Recognition of a DUF3572 domain-containing protein by a helical minibinder

An exposed isoleucine marked the binding site on the target, a DUF3572 domain-containing protein. It projected from a helix onto a largely nonpolar surface with charged edges, where it met two leucines and a histidine of a 91-residue minibinder.

Target sequence: MQSFGNRRFPGKNDPSRERAETLAIEALGYIAGDAKALERFMSLSGLQPDNLRAAAAEPGFLAGVLDFLASDETLLLAFTANAGRNPGEVERARLALAPAGEAI

Starting binder sequence: MSKEEKEELEAFKKLSLFVLDIIIDLLFRAGKDFGVPEKGLRKAFNAHLNAVLANMTKKERKKYRKEKTKDFEEMLKKLRKVLAAEEAEAN

Computed backbone of the complex, before any changes:
């Protein structure tokens, strides 16, 4: 169900988006500290060192990090256990970072 | 460890440090665009730094902790200037 009241610029002063941004950055850092996870992330995302900074500046980069994490169940469970987080928080963060609301 | 394995480890370390630089950029945007307070930015930065450094020697950890902490503090200085400018315009 769409959430009424969302503005054109959701994010500023939106605690759920703040938490989702923070969680996605935490996930990227976790991935970056694990050689196999980082290799898979770069490979599956079509990323190389020379395009990574530009990719990170694109809207939706962090949503893509969470999409990668959610697609790898073993990594997802390892990350959330390490971070003291619930895997459901990752799904909620994915929804919060989506440019369009999810319809149910 | 083979020569190939040593080269792969060094490439991973460099890439991991580069991703940490990108994380600093992302933390700036989180503070500026999404209002994440400095306490949260610092917590996230320290967690990332510690994760990246876990793959390094004691000497490397000391070196890069100093360098990357300096980069992070410079980012916070820029963020404070931007936020102060936005507050002044709001008056």
């Amino acid at each position: 169900m769409q959430s009424f009241g969302n503005r054109r610029f959701p994010g500023k002063n939106d605690p759920s988006r703040e938490r989702a941004e923070t969680l996605a950055i935490e996930a990227l850092g976790y991935i970056a500290g694990d050689a196999k996870a980082l290799e898979r992330f770069m490979s599956l995302s079509g990323l190389q060192p020379d395009n990574l900074r530009a990719a990170a500046a694109e809207p939706g980069f962090l949503a893509g990090v969470l999409d990668f994490l959610a697609s790898d169940e073993t990594l997802l469970l390892a990350f959330t256990a390490n971070a003291g987080r619930n895997p459901g928080e990752v799904e909620r963060a994915r929804l919060a970072l989506a440019p369009a609301g999810e319809a149910i | 460890m083979s020569k190939e394995e040593k080269e792969e480890l060094e490439a991973f370390k460099k890439l991991s440090l580069f991703v940490l630089d990108i994380i600093i950029d992302l933390l700036f945007r989180a503070g500026k665009d999404f209002g994440v307070p400095e306490k949260g930015l610092r917590k996230a930065f320290n967690a990332h730094l510690n994760a990246v450094l876990a793959n390094m020697t004691k000497k490397e950890r000391k070196k890069y902790r100093k360098e990357k902490t300096k980069d992070f503090e410079e980012m916070l200085k820029k963020l404070r200037k931007v936020l102060a400018a936005e507050e002044a315009e709001a008056n």

All structures and effects described here came from computation, not experiment. Each step mutated the best binder so far, called the reference.

The first step put valine in place of Leu26, in the binder's first helix, and glutamine in place of Glu86, in its third. The leucine had rested against target Ile25 and Leu62, and the glutamate had paired with target Lys12. The predicted effect on binding was strongly unfavorable. No reliable complex emerged, so the costs of a shorter side chain and a lost charge could not be separated.

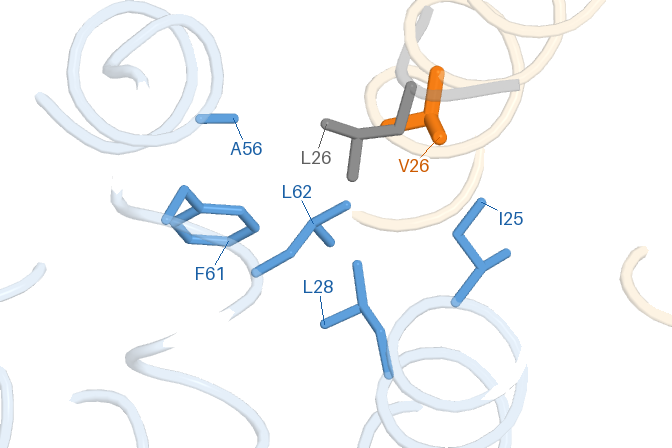
Valine (orange) in place of binder Leu26 (gray), with target residues including Ile25 and Leu62 in blue. Dashes in these pictures mark polar contacts in a single prediction; a bond that most other predictions lack is treated as absent in the text.

Next came tyrosine in place of first-helix Ile23, which touched target Leu28, and lysine in place of loop residue Val36, which touched target Glu18. This variant was predicted to bind far less strongly. Its position on the target was uncertain, though crowding by the ring was one possible cause.

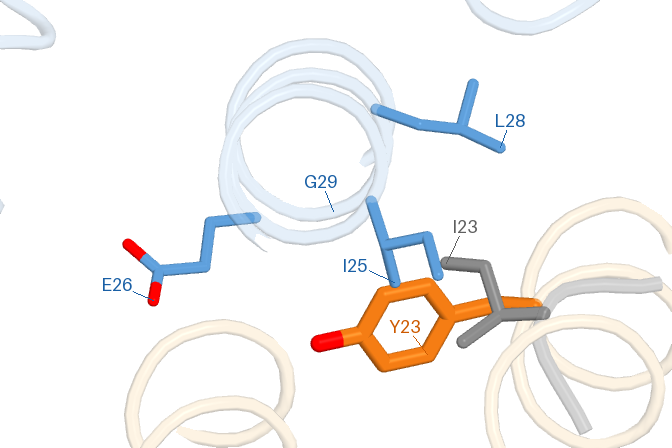
Tyrosine in place of binder Ile23, near target Ile25, Leu28 and Gly29.

The third step put leucine in place of first-helix Phe18, which lay against target Pro49, Leu52 and Arg53, and alanine in place of Glu86, the partner of target Lys12. Introducing both was expected to raise binding, and the variant became the reference. Leu18 kept target Pro49 and Leu52, while Ala86 traded the salt bridge for contact with target Phe9. Ring and salt bridge both appeared dispensable, but either mutation could have supplied the gain.

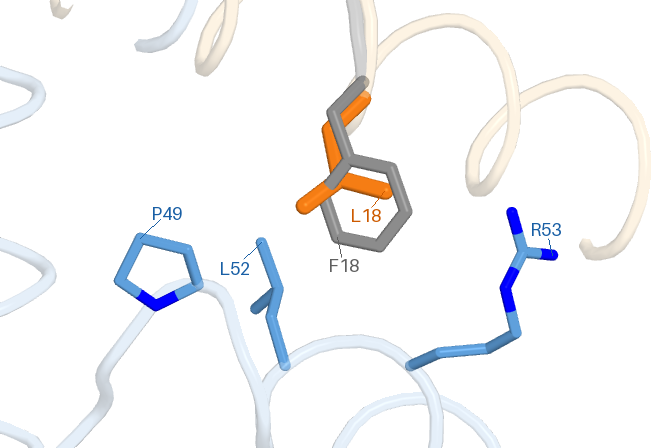
Leucine in place of binder Phe18, beside target Pro49, Leu52 and Arg53.

Glutamate in place of the new Leu18 then brought a charge to target Pro49 and Leu52. With it, the modelled binder held the target less avidly. The glutamate only grazed the patch, and binder Arg29 and His48 lost hydrogen bonds to the target backbone. A carboxylate probably suited this nonpolar surface poorly, despite target Arg53 nearby.

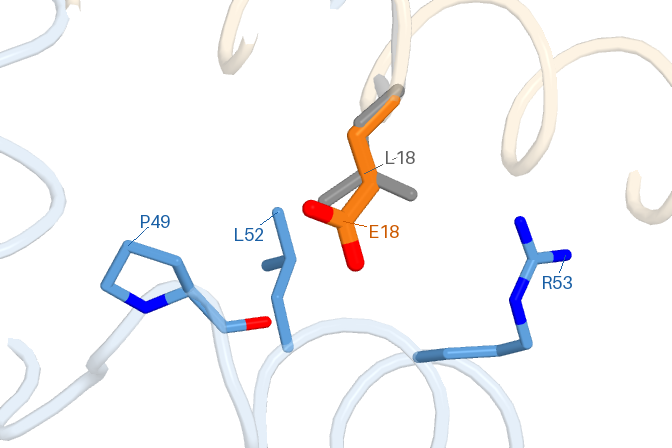
Glutamate in place of binder Leu18, beside target Pro49, Leu52 and Arg53.

The fifth step put lysine in place of first-helix Phe12, whose ring covered target Gly33, Asp34, Ala35 and Leu38. Once lysine was in the sequence, predicted affinity was lower. It formed a salt bridge with target Glu39, while binder Arg29 lost its hydrogen bonds to the target backbone. An ion pair apparently could not repay the lost packing.

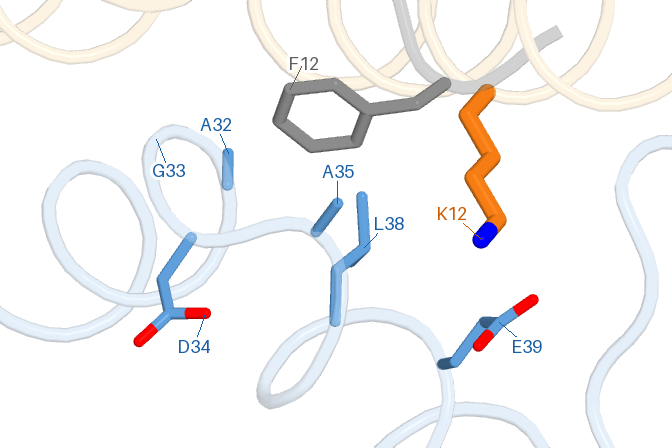
Lysine in place of binder Phe12, with target Ala35, Leu38 and Glu39.

Isoleucine in place of Val19 was combined with tyrosine in place of Phe34, both in the first helix. The valine had touched target Leu28 and Ala32, the phenylalanine target Arg17 and Glu21. The computed effect was essentially null, and neither was kept. Ile19 additionally reached target Leu38 and Leu52, and Tyr34 hydrogen-bonded to target Glu21, but contacts lost by binder Leu15, Arg29 and His48 may have offset these gains.

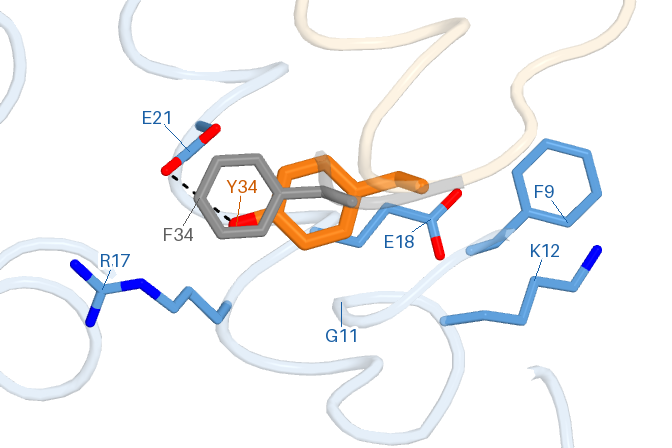
Tyrosine in place of binder Phe34, near target Arg17, Glu18 and Glu21.

Tyrosine in place of Ile23, against target Leu28, returned alongside glutamate in place of Gly35, a loop residue that skirted target Glu18. The variant was expected to bind much less strongly, and it had no dependable binding geometry. Because it shared the tyrosine with the second step, suspicion fell on that ring, although it was never tested alone.

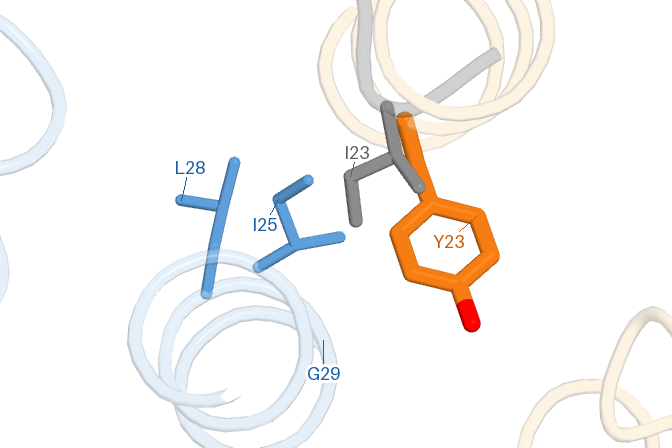
Tyrosine in place of binder Ile23, with target Ile25, Leu28 and Gly29.

The eighth step put asparagine in place of second-helix Ala51, which brushed target Gly29 and Gly33, and alanine in place of third-helix Glu89, which had no lasting target contact. Introducing the pair raised predicted binding, and both entered the reference. Asn51 added only a light touch on target Tyr30 and Ala89 stayed unengaged, so the contacts did not explain the gain.

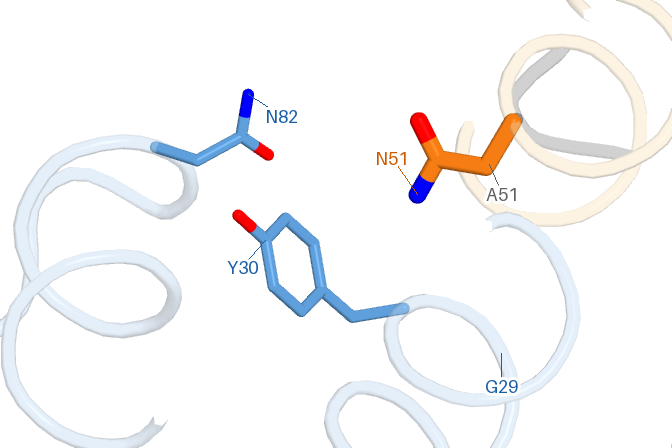
Asparagine in place of binder Ala51, near target Gly29, Tyr30 and Asn82.

Phenylalanine in place of first-helix Leu15 followed, with alanine in place of Leu26. The former leucine had met target Leu38, Met42 and Pro49, the latter target Ile25 and Leu62. With these mutations, the binder was predicted to bind far less avidly and could not be placed reliably. Added bulk, a cavity or both might have been responsible; as in the first step, Leu26 had been shortened.

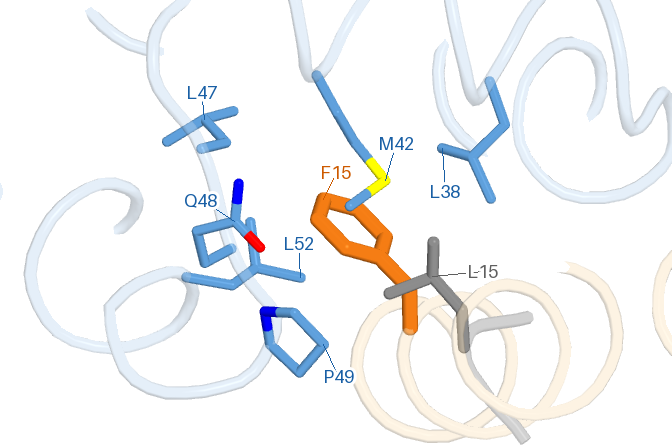
Phenylalanine in place of binder Leu15, among target Leu38, Met42 and Pro49.

The tenth step put isoleucine in place of second-helix His48, which lay over target Ile25, Glu26 and Gly29. Once it was present, computed affinity was much higher, and this became the reference. Ile48 touched the same residues, but binder Ser16 gained a hydrogen bond to the backbone of target Ala32, and binder Ile23 and Ala44 reached target Ile25 and Glu26, respectively. An aliphatic side chain probably fitted better over the glycine and let both helices settle.

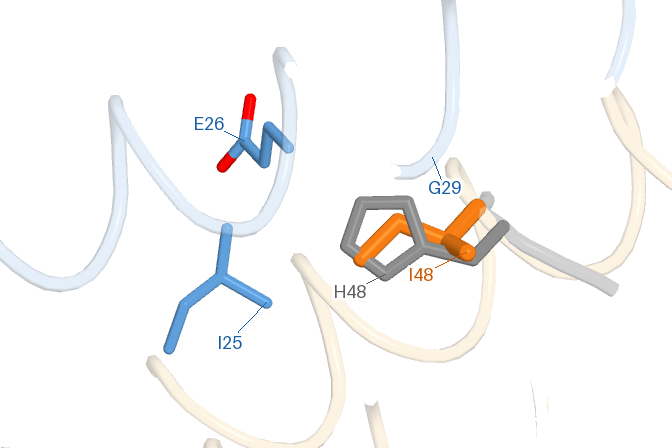
Isoleucine in place of binder His48, facing target Ile25, Glu26 and Gly29.

Methionine in place of Leu18 revisited target Pro49 and Leu52. The predicted effect was negligible, and leucine stayed. Methionine retained only the proline contact, suggesting that nonpolar character mattered more here than exact shape.

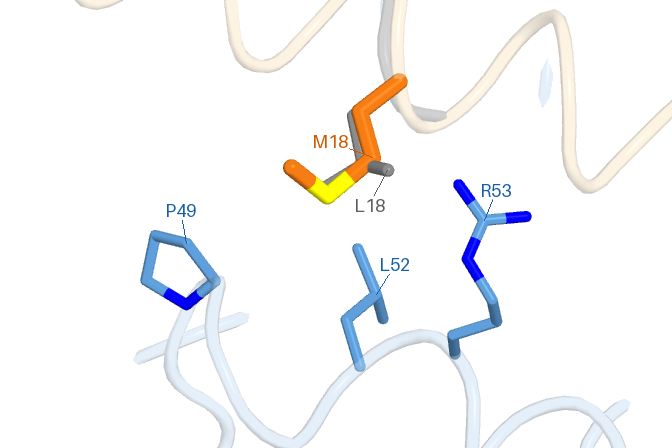
Methionine in place of binder Leu18, beside target Pro49, Leu52 and Arg53.

Serine was then tried in place of Asn51, which by now leaned on target Tyr30. The variant was expected to bind about as strongly and was not adopted. Serine merely skimmed the tyrosine and its neighbors, so close packing there seemed unnecessary.

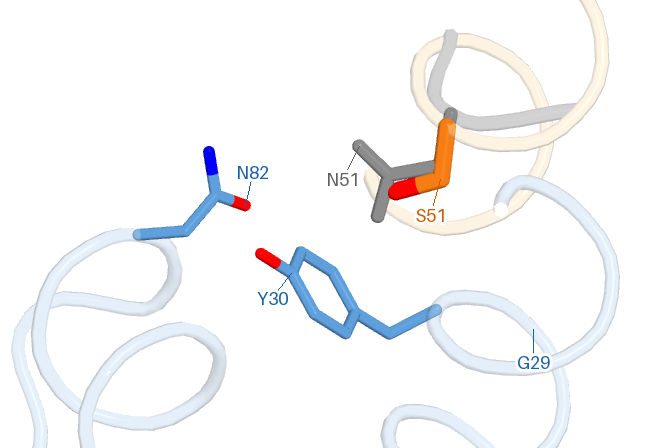
Serine in place of binder Asn51, near target Gly29, Tyr30 and Asn82.

The thirteenth step paired isoleucine in place of Val19, on target Leu28 and Ala32, with serine in place of Phe34, on target Arg17 and Glu21. Introducing them left modelled binding intact and the reference unchanged. Ile19 again reached target Leu38 and Leu52, and Ser34 hydrogen-bonded to target Glu21. This charged edge apparently accepted a small polar residue.

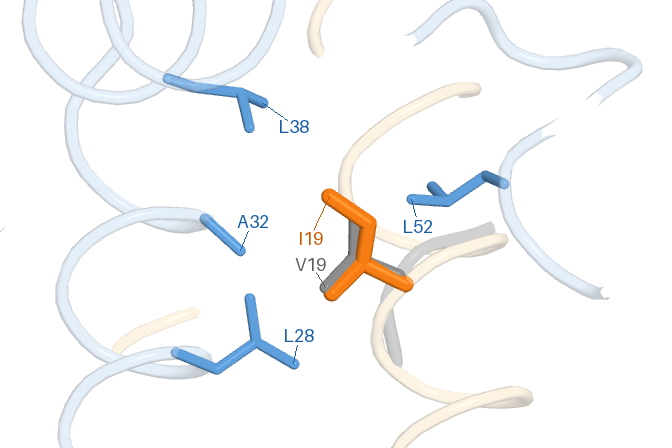
Isoleucine in place of binder Val19, among target Leu28, Ala32, Leu38 and Leu52.

Tyrosines were next put in place of Ser16, hydrogen-bonded to target Ala32, and Ile48, seated on target Ile25, Glu26 and Gly29. With both, the binder was predicted to hold the target much less avidly. Tyr16 touched target Ala32 without the hydrogen bond, Tyr48 met only target Gly29 and Ala32, and binder Phe12, Ala44 and Asn51 lost contacts. Either ring may have wedged the surfaces apart.

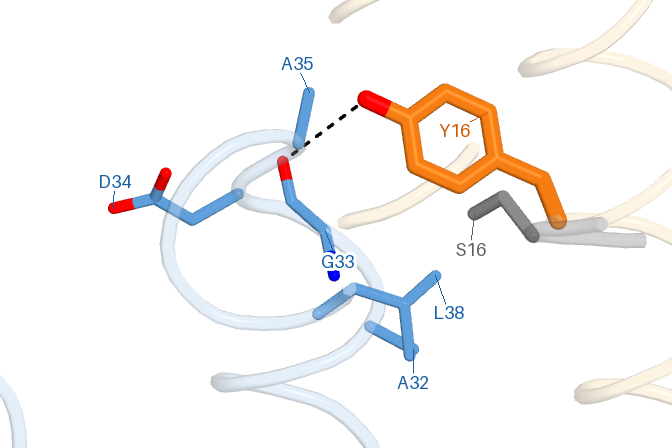
Tyrosine in place of binder Ser16, near target Ala32, Gly33 and Leu38.

The fifteenth step put alanine in place of Val19, on target Leu28 and Ala32, and valine in place of Ile48, on target Ile25, Glu26 and Gly29. Once both were in, predicted affinity was about the same, and the reference stood. Ala19 scarcely reached the target, but Val48 kept target Ile25 and Gly29. New contacts from binder Val36 and Ala47 perhaps compensated for the trimming.

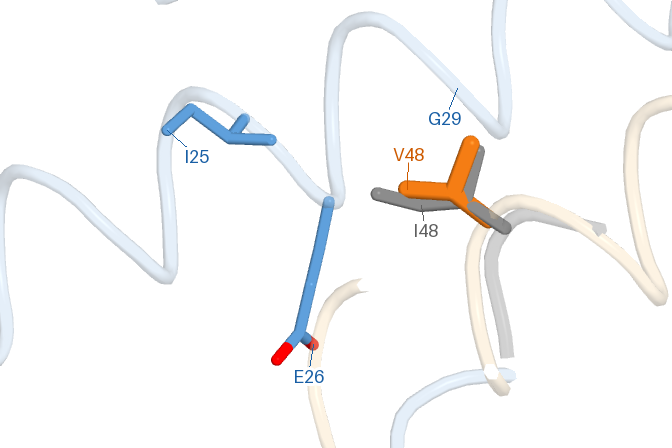
Valine in place of binder Ile48, facing target Ile25, Glu26 and Gly29.

Valine in place of first-helix Ile22, which met target Leu52 and Arg53, accompanied glutamine in place of second-helix Gly40, which grazed target Thr22. The computed effect was neutral, and neither was retained. Both positions kept their partners, which probably explained the tolerance, although binder Leu15 lost target Pro49.

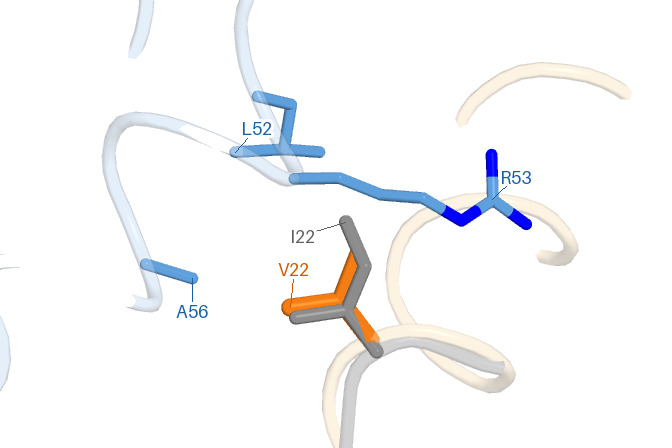
Valine in place of binder Ile22, beside target Leu52, Arg53 and Ala56.

Serines then went in place of first-helix Asp21, in marginal contact with target Arg53, and Phe34, against target Arg17 and Glu21. The variant was predicted to bind about as strongly and was set aside. Ser21 remained peripheral, while Ser34 again hydrogen-bonded to target Glu21, possibly making up for the ring.

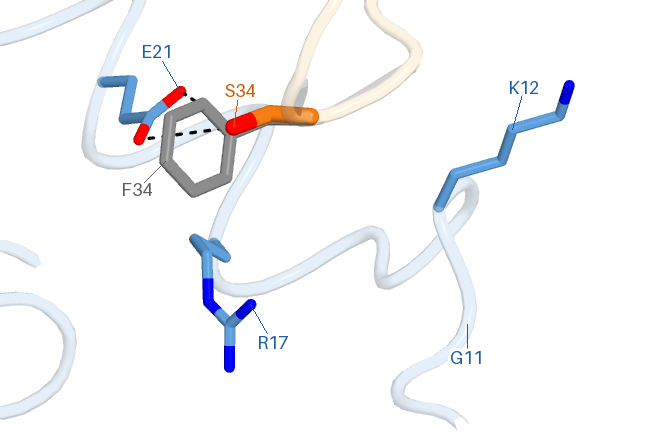
Serine in place of binder Phe34, near target Arg17 and Glu21.

The eighteenth step combined isoleucine in place of Val19, on target Leu28 and Ala32, with glutamate in place of third-helix Leu83, which had no persistent target partner. Introducing them left expected binding much as before, and neither was kept. Glu83 stayed off the interface, and Ile19 once more added target Leu38 and Leu52 without evident benefit.

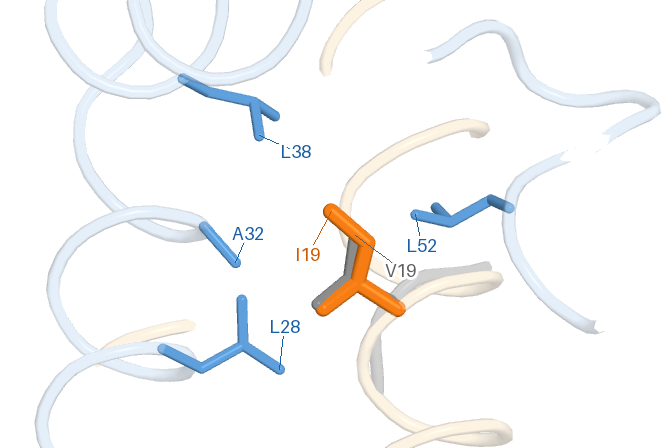
Isoleucine in place of binder Val19, with target Leu28, Ala32, Leu38 and Leu52.

The best design was therefore the reference from the tenth step, carrying Leu18, Ile48, Asn51, Ala86 and Ala89. It was predicted to bind far better than the starting binder, through a confidently modelled interface.

Final binder sequence: MSKEEKEELEAFKKLSLLVLDIIIDLLFRAGKDFGVPEKGLRKAFNAILNNVLANMTKKERKKYRKEKTKDFEEMLKKLRKVLAAAEAAAN

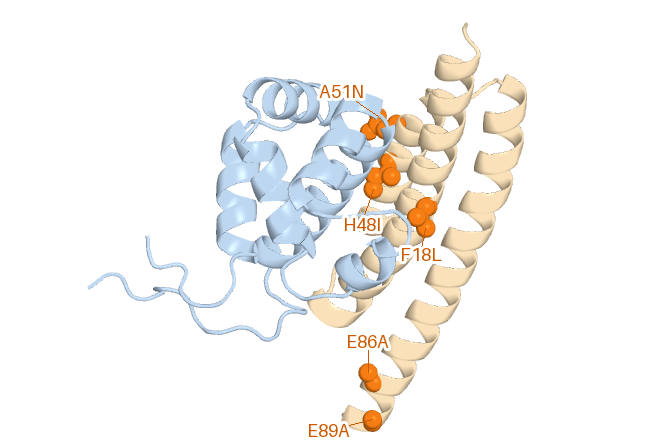
The final complex, with the target pale blue, the binder pale orange and the mutated side chains as orange spheres.

The predictions favored a nonpolar face on the binder's first helix: Phe12 and Leu15 around target Leu38, leucine or methionine at position 18 against target Pro49, a branched residue at 22 on target Leu52, and Ile23, Leu26 and Leu27 around target Ile25. The clearest gain came from isoleucine at binder position 48, over target Ile25 and Gly29, where valine also seemed acceptable. Polar contacts framed this core, with binder Asp25 pairing with target Arg53 and binder Ser16, Arg29 and Asn55 bonding to the target backbone. Binder positions 19, 34 and 51 tolerated variety. The predictions disfavored lysine at 12 and glutamate at 18 and, on the evidence of paired mutations only, shortening Leu26 or placing aromatic bulk at 15, 16, 23 or 48.